The target is peptidase M20 from Flavobacteriales, or possibly one domain of it. Its binding site is mostly helical, with hydrophobic side chains lying among charged ones.

Target sequence: MEIPDKLKFEYLLSLDNHIETKGIDNRKETMKKIFEITKKIADLGFGEKDIHGITTDEEVYIKYEKWRKANNV

Starting nanobody: QVQLQESGGGLVQAGGSLRLSCAASGSTFVIYEMGWYRQAPGKEREFVAAILIRGKPNYADSVKGRFTISRDNAKNTVYLQMNSLKPEDTAVYYCAVDLTILQPLDYWGQGTQVTVSS

Structure prediction before any mutation:
């Protein structure tokens, strides 16, 4: 059982948005969005190790970059 | 409980270089995000650079090309190599880390002064 691909992509997008955000208050808002997504993943029964694994999975990143282009995000 | 120790600040002439270090202690896990922020007198604290555990580093536009962030996960230490320093880079530089992504938990260092003289 794996985290759904859509949630993996939403998580990766939220990370990209956060790291690109420069203002301290705005970074609090982008961190809140990350937390909202990680909470959804945790509600499905996954833990922090599973979430950290999203960023270390090369196949997920390849799919994510295609998904980004397809959705213009 | 995570404690952050910044070092490497000081006085340097414009065009010079400094390397900042921030060691995190008290964590049993590799820290999720490590970053540098700065606050000049009379200004709000601003983002300088950040690096995720496996992510691409990111920089404020004002420092891109001059500053390089890196991390040593074995030492739980983040570095900021600052080259081509300008008087506008004068500020107190703060290390900040995020330990977990399931709830907001961030830690800040006490800061290290960087002064760039013209």

Residues are numbered sequentially along each chain, without an antibody numbering scheme. Every structure and outcome here is computed, and nothing has been measured. Each step mutates the working design, the best nanobody so far, and only improvements are carried forward.

## Step 1: Y32->F + A50->G + L102->F

Binder Y32 hydrogen-bonds to target Y11, A50 grazes target R27, and L102 rests against target T38 and E48. The predicted effect on binding is about neutral.

F32 shifts to target M31 and I34, and F102 adds target A42, G47 and I51. Hydrogen bonds lost at binder positions 32 and 100 may offset this extra packing.

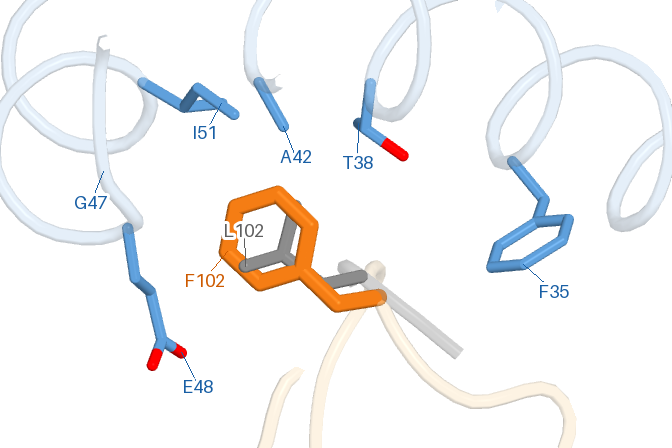
L102->F near target T38, A42, E48 and I51, with the old side chain gray, the new one orange and target residues blue. In every panel, a dashed line is a polar contact in that particular model; a bond that most other predictions lack is treated as absent in the text.

## Step 2: Y32->F + N58->R + T100->S

All three original residues make hydrogen bonds: Y32 to target Y11, N58 to the target's I19 backbone, and T100 to target E48. The variant is predicted to underperform the working design.

No reliable pose emerges. Y32->F was tolerated earlier, so suspicion falls on the other mutations.

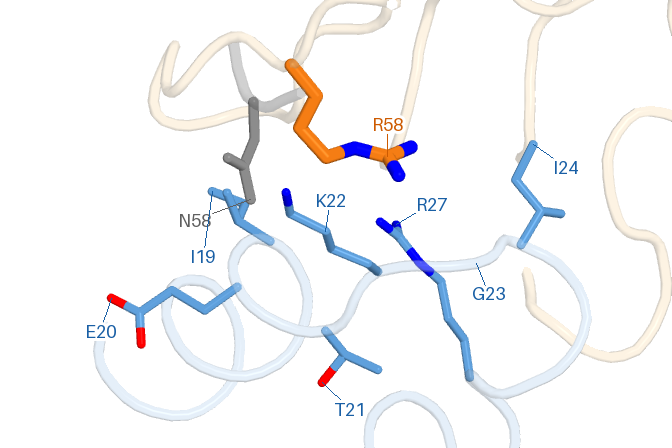
N58->R beside target I19, E20, T21 and K22.

## Step 3: Y32->H + Y59->F + D98->F

Y32 bonds to target Y11, the Y59 backbone bonds to target K22, and D98 in CDR3 lies against target M31. Given these mutations, the nanobody is expected to bind better, and it becomes the working design.

H32 and F59 make only glancing contact, but F98 covers target M31 and I34, and binder R54 gains a salt bridge to target E58. A ring probably suits that hydrophobic pair better than a carboxylate, which is costly to bury.

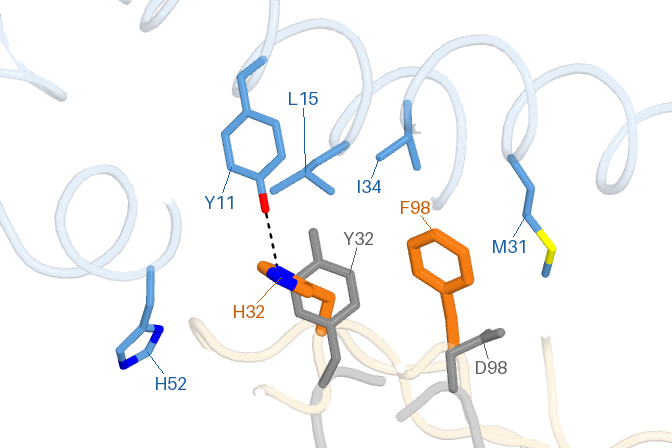
Y32->H + D98->F among target Y11, L15, M31 and I34.

## Step 4: T28->K + F29->N + E33->S

In CDR1, T28 has no steady partner, F29 touches target E48, and E33 hydrogen-bonds to target H18 and pairs with target R27. Predicted binding is severely impaired.

The variant cannot be placed reliably. Serine probably lacks the reach and charge to replace E33, though losing the F29 ring may also matter.

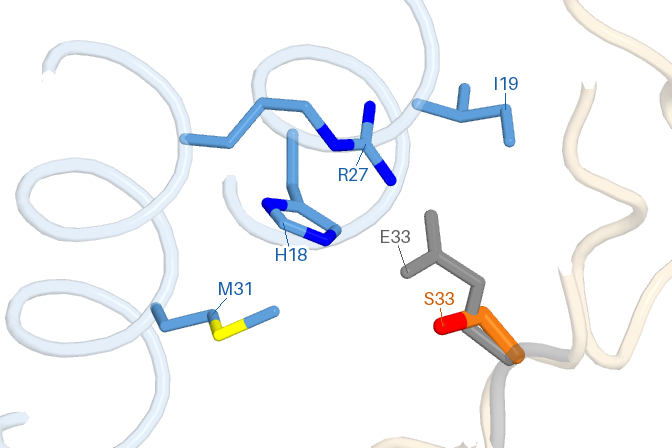
E33->S, overlaid on the earlier pose, near target H18 and R27.

## Step 5: L52->M + F59->Y + Q103->V

L52 in CDR2 sits against target L15 and I19, while F59 and Q103 skim target K22 and F35, respectively. By the model's reckoning, this variant is a weaker binder.

M52 keeps the same partners and Y59 regains its backbone bond, but binder K56 stops packing against target E20. These shifts do not clearly explain the decline.

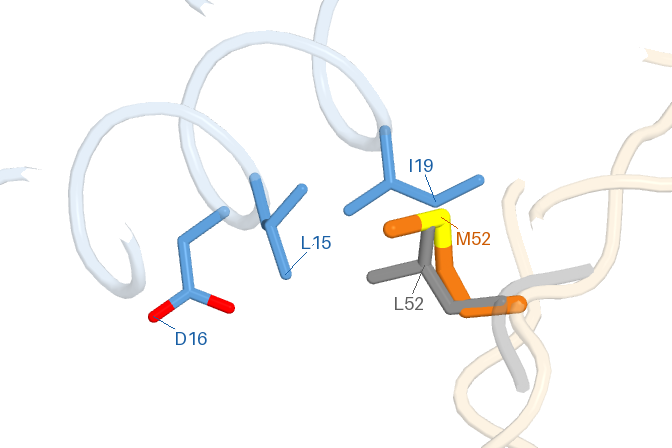
L52->M beside target L15, D16 and I19.

## Step 6: A50->W + F59->D + P104->I

A50 lightly touches target I19 and R27, F59 brushes target K22, and P104 rests on target F35. The mutations leave a much weaker predicted binder.

There is no dependable pose to inspect. Tryptophan may simply overfill the space around alanine.

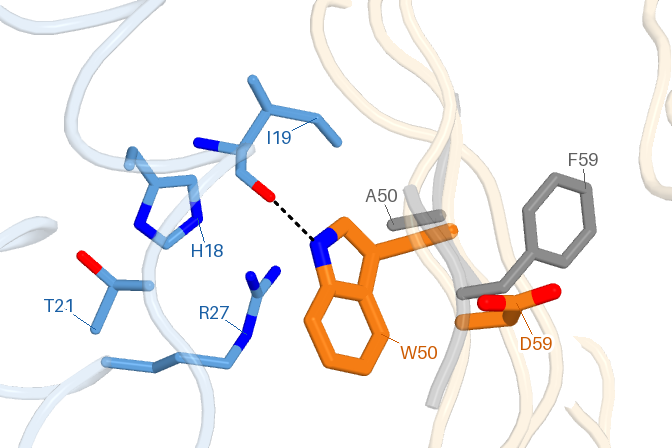
A50->W + F59->D near target H18, I19, T21 and R27.

## Step 7: T28->Y + L52->F + D106->M

T28 makes no lasting contact, L52 meets target L15 and I19, and D106 meets target M31. The computed effect is roughly neutral, so the working design stays.

Y28 remains unengaged, F52 adds target H18, and M106 keeps target M31. Binder K56 loses its salt bridge to target D16, perhaps cancelling any gain.

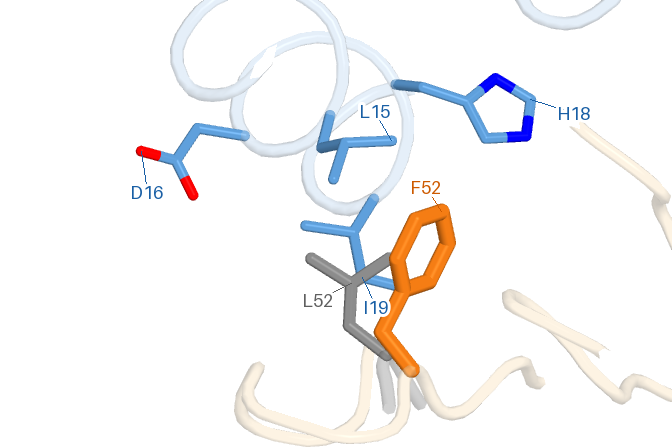
L52->F beside target L15, H18 and I19.

## Step 8: E33->I + N58->H + P104->Y

E33 engages target H18 and R27, N58 bonds to the target's I19 backbone, and P104 contacts target F35. In the prediction, this set falls far short of the working design.

No trustworthy pose results. Isoleucine can form neither of glutamate's polar interactions, one plausible cause among several.

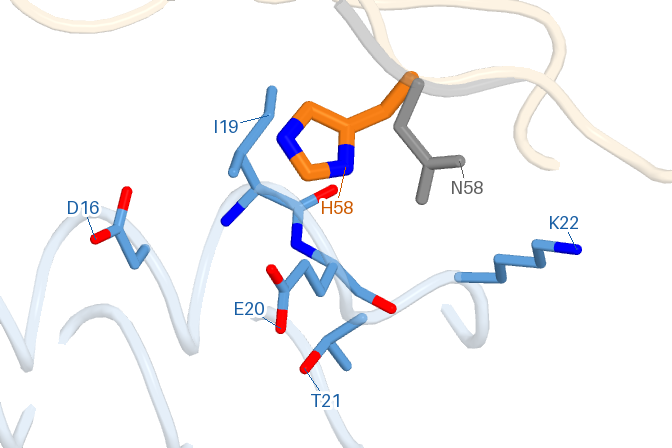
N58->H, overlaid on the earlier pose, near target I19, E20 and T21.

## Step 9: A50->T + N58->T + P104->Y

A50 and N58 both adjoin target I19, and P104 lies on target F35. With these mutations, the nanobody is expected to bind far worse.

The pose is uncertain even with E33 intact. Threonine may be too short to make asparagine's bond, or tyrosine too bulky at 104.

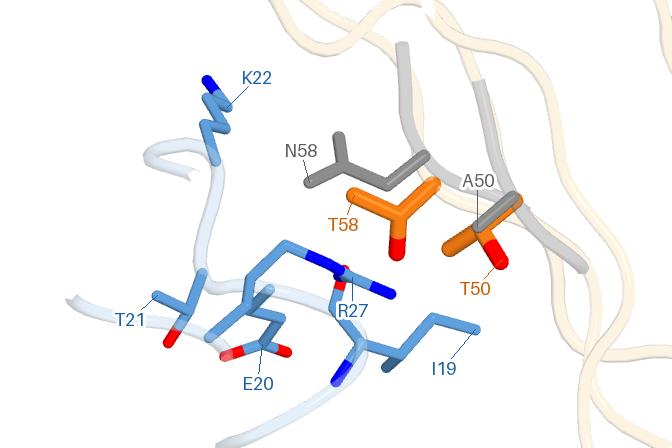
N58->T + A50->T near target I19, E20 and R27.

## Step 10: H32->I + P57->F + N58->W

H32 grazes target Y11, and P57 grazes target I19, whose backbone bonds to binder N58. Modelled binding is impaired.

Again no pose is convincing. Every set that replaces N58 has lost ground, suggesting that its compact amide fits this stretch of backbone.

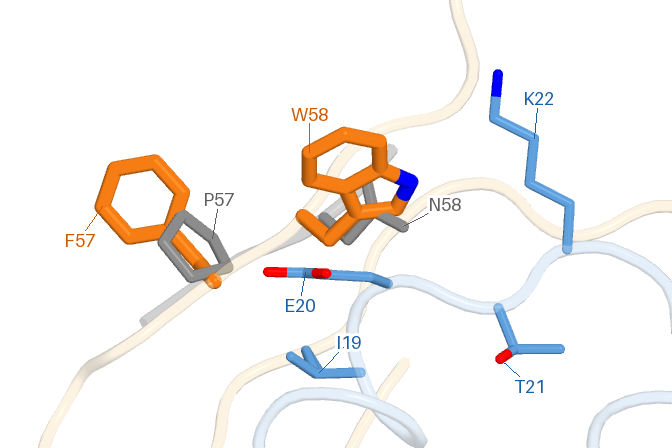
N58->W + P57->F beside target I19, E20, T21 and K22.

## Step 11: T100->S + I101->F + P104->A

In CDR3, T100 now lacks a steady partner, I101 contacts target T38, E48 and I51, and P104 touches target F35. The model rates this variant a far stronger binder, making it the working design.

S100 hydrogen-bonds to target T38, F101 spreads across target A42, G47, E48 and I51, and A104 keeps target F35. The ring plausibly fills this patch better, with smaller neighbours letting the loop settle, but the contributions cannot be separated.

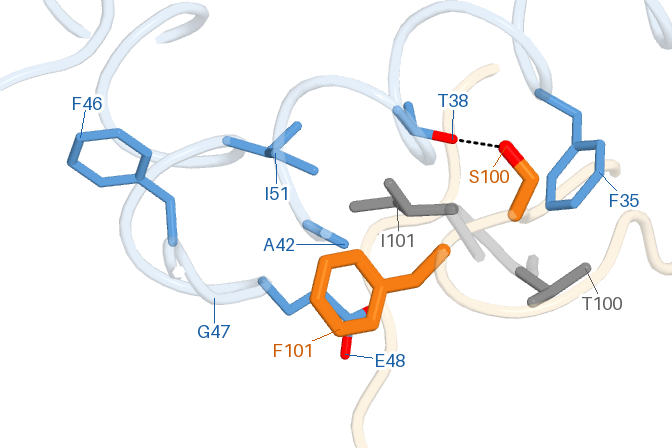
I101->F + T100->S among target T38, A42, G47, E48 and I51.

## Step 12: F29->Y + E33->D + I53->G

F29 leans on target E48, E33 links target H18 and R27, and I53 meets target T55. These mutations leave the nanobody far weaker in predicted binding.

No clear pose is found. Aspartate keeps the charge but is shorter, so reach may matter at 33, although either companion mutation could be responsible.

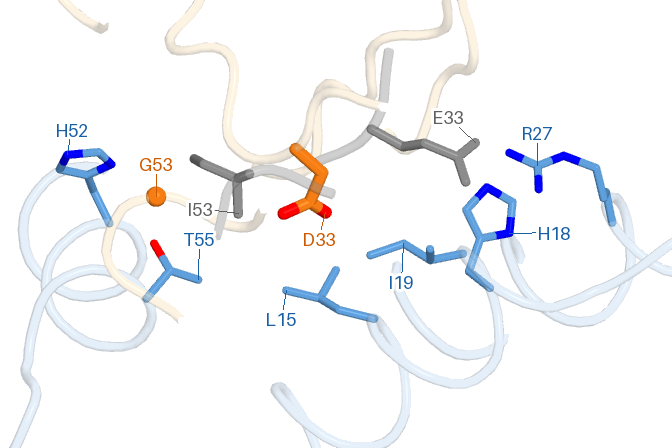
E33->D + I53->G near target H18, R27 and T55.

## Step 13: F29->L + R54->D + F98->W

F29 contacts target E48, R54 engages target T55, E58 and Y61, and F98 covers target M31 and I34. The computed effect is a large reduction in binding.

L29 and W98 keep their partners. D54 hydrogen-bonds to target Y61 but loses the salt bridge, and placing an acid near target E58 is probably costly.

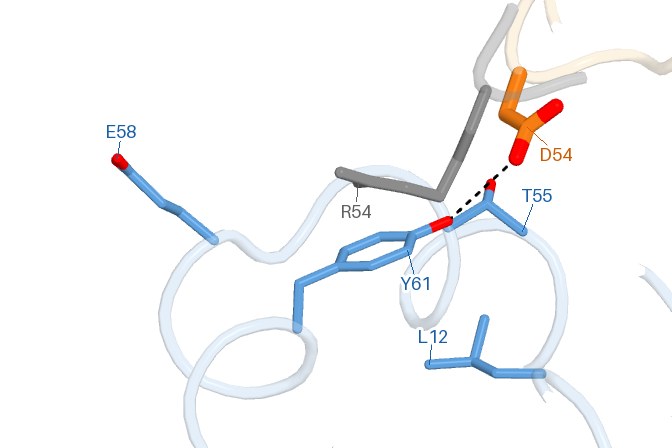
R54->D beside target T55, E58 and Y61.

## Step 14: V30->N + P57->T + D106->E

V30 contacts target E48 and H52, P57 skims target I19, and D106 currently has no stable contact. This set is predicted to outperform the working design and replaces it.

N30 retains only target H52, T57 remains peripheral, and E106 reaches target M31. That longer reach may help, as may a new contact between binder F101 and target F46.

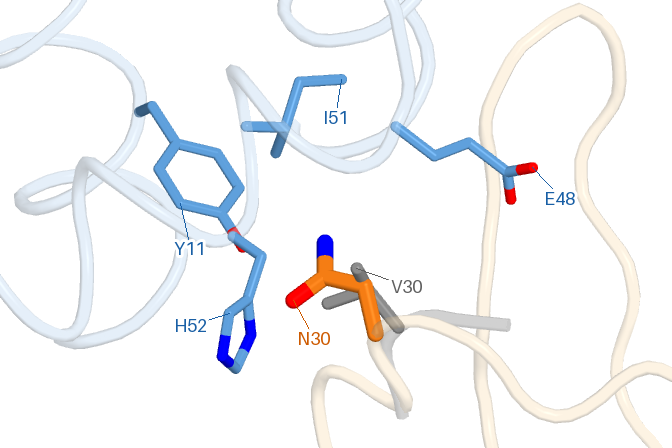
V30->N near target E48, I51 and H52.

## Step 15: F29->M + L102->E + A104->E

F29 spans target E48, K49 and H52, L102 brushes target F35, K39 and A42, and A104 sits on target F35. Given these changes, the nanobody is expected to bind worse.

E102 stays marginal and E104 adds target M31 and K32, while M29 loses target K49. Reduced CDR1 packing and a charge beside target F35 may outweigh the added contacts.

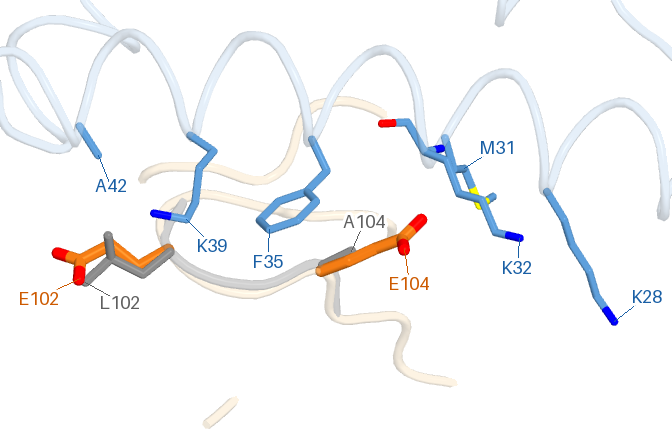
A104->E + L102->E near target M31, K32, F35 and K39.

## Step 16: H32->P + K56->R + L99->S

H32 contacts target Y11, L15 and I34, K56 forms salt bridges with target D16 and E20, and L99 has no regular partner. Predicted binding is improved, and all three mutations are kept.

P32 touches only target L15, and S99 stays unengaged. R56 keeps both salt bridges and also lies against both acids, while binder F98 gains target H18. Arginine's broad charged group may suit the acidic pair, despite nearby target R68.

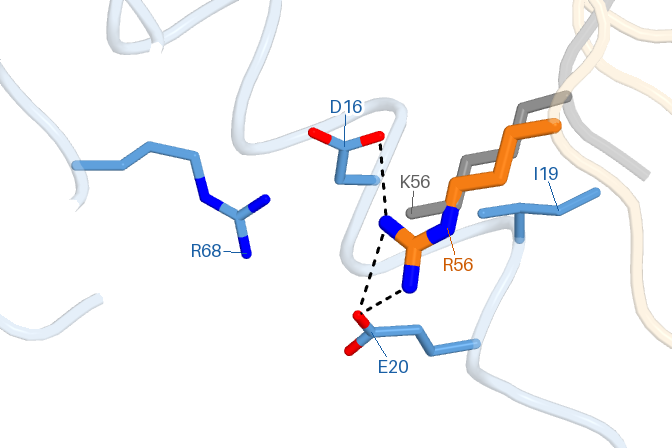
K56->R among target D16, I19, E20 and R68.

## Step 17: F29->W + A50->L + F101->R

F29 covers target E48, K49 and H52, A50 grazes target I19 and R27, and F101 rests on target G47, E48 and I51. By the model's estimate, this is a much weaker binder.

W29 keeps only target K49, L50 presses on target I19, and R101 scarcely meets the target. Losing the fit of both phenylalanines is a likely cause.

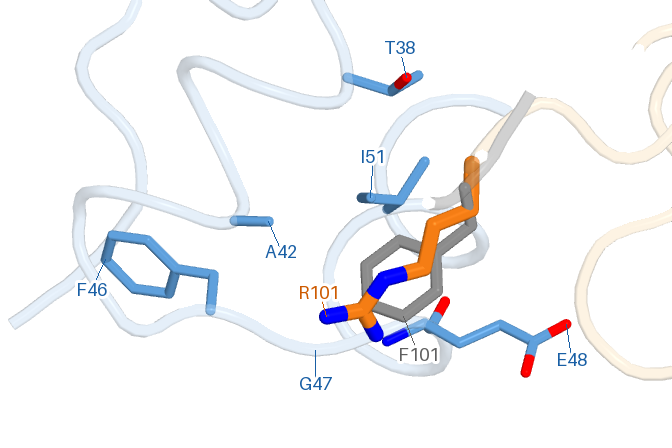
F101->R near target T38, G47, E48 and I51.

## Step 18: A50->E + R54->L + F59->Y

A50 lies near target I19 and R27, R54 pairs with target E58, and the F59 backbone bonds to target K22. The mutations leave a far weaker predicted binder.

Its placement is unresolved. Leucine cannot form the salt bridge, and glutamate may crowd position 50.

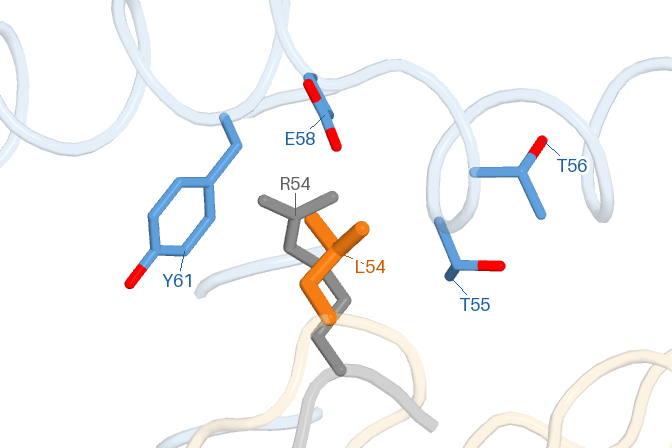
R54->L beside target T55, E58 and Y61.

## The resulting design

The best design comes from step 16 and is predicted to bind far better than the start, with a confidently modelled interface. It carries V30->N + Y32->P + K56->R + P57->T + Y59->F + D98->F + L99->S + T100->S + I101->F + P104->A + D106->E.

Final sequence: QVQLQESGGGLVQAGGSLRLSCAASGSTFNIPEMGWYRQAPGKEREFVAAILIRGRTNFADSVKGRFTISRDNAKNTVYLQMNSLKPEDTAVYYCAVFSSFLQALEYWGQGTQVTVSS

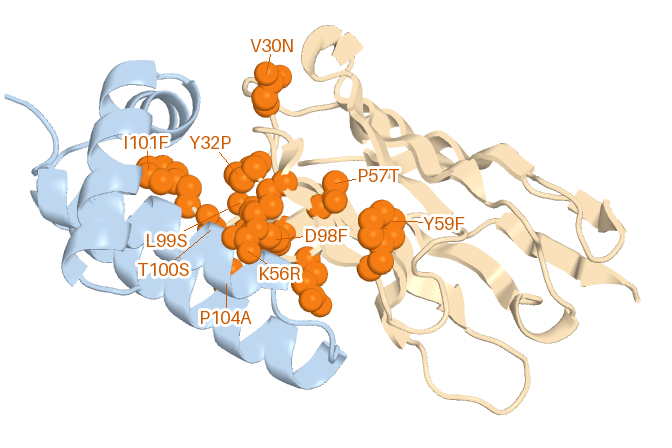
The final complex, with the target pale blue, the binder pale orange and side chains that differ from the start as orange spheres.

## What this target wants

Because the mutations came in groups, preferences at single positions are inferences. The predictions favor phenylalanine at three binder positions: 98 against target H18, M31 and I34, 101 against target G47, E48 and I51, and 29 against target E48, K49 and H52. Small residues at 100 and 104 appear to suit the target helix bearing F35 and T38.

Around this packing, they favor matched polar partners: binder E33 for target H18 and R27, R54 for target E58, R56 for target D16 and E20, and N58 for the target's I19 backbone. Binder position 32 can do without its hydrogen bond.

They disfavor sets that replace binder F29, E33, R54 or N58, enlarge A50, put bulk or charge at 104, or put arginine at 101.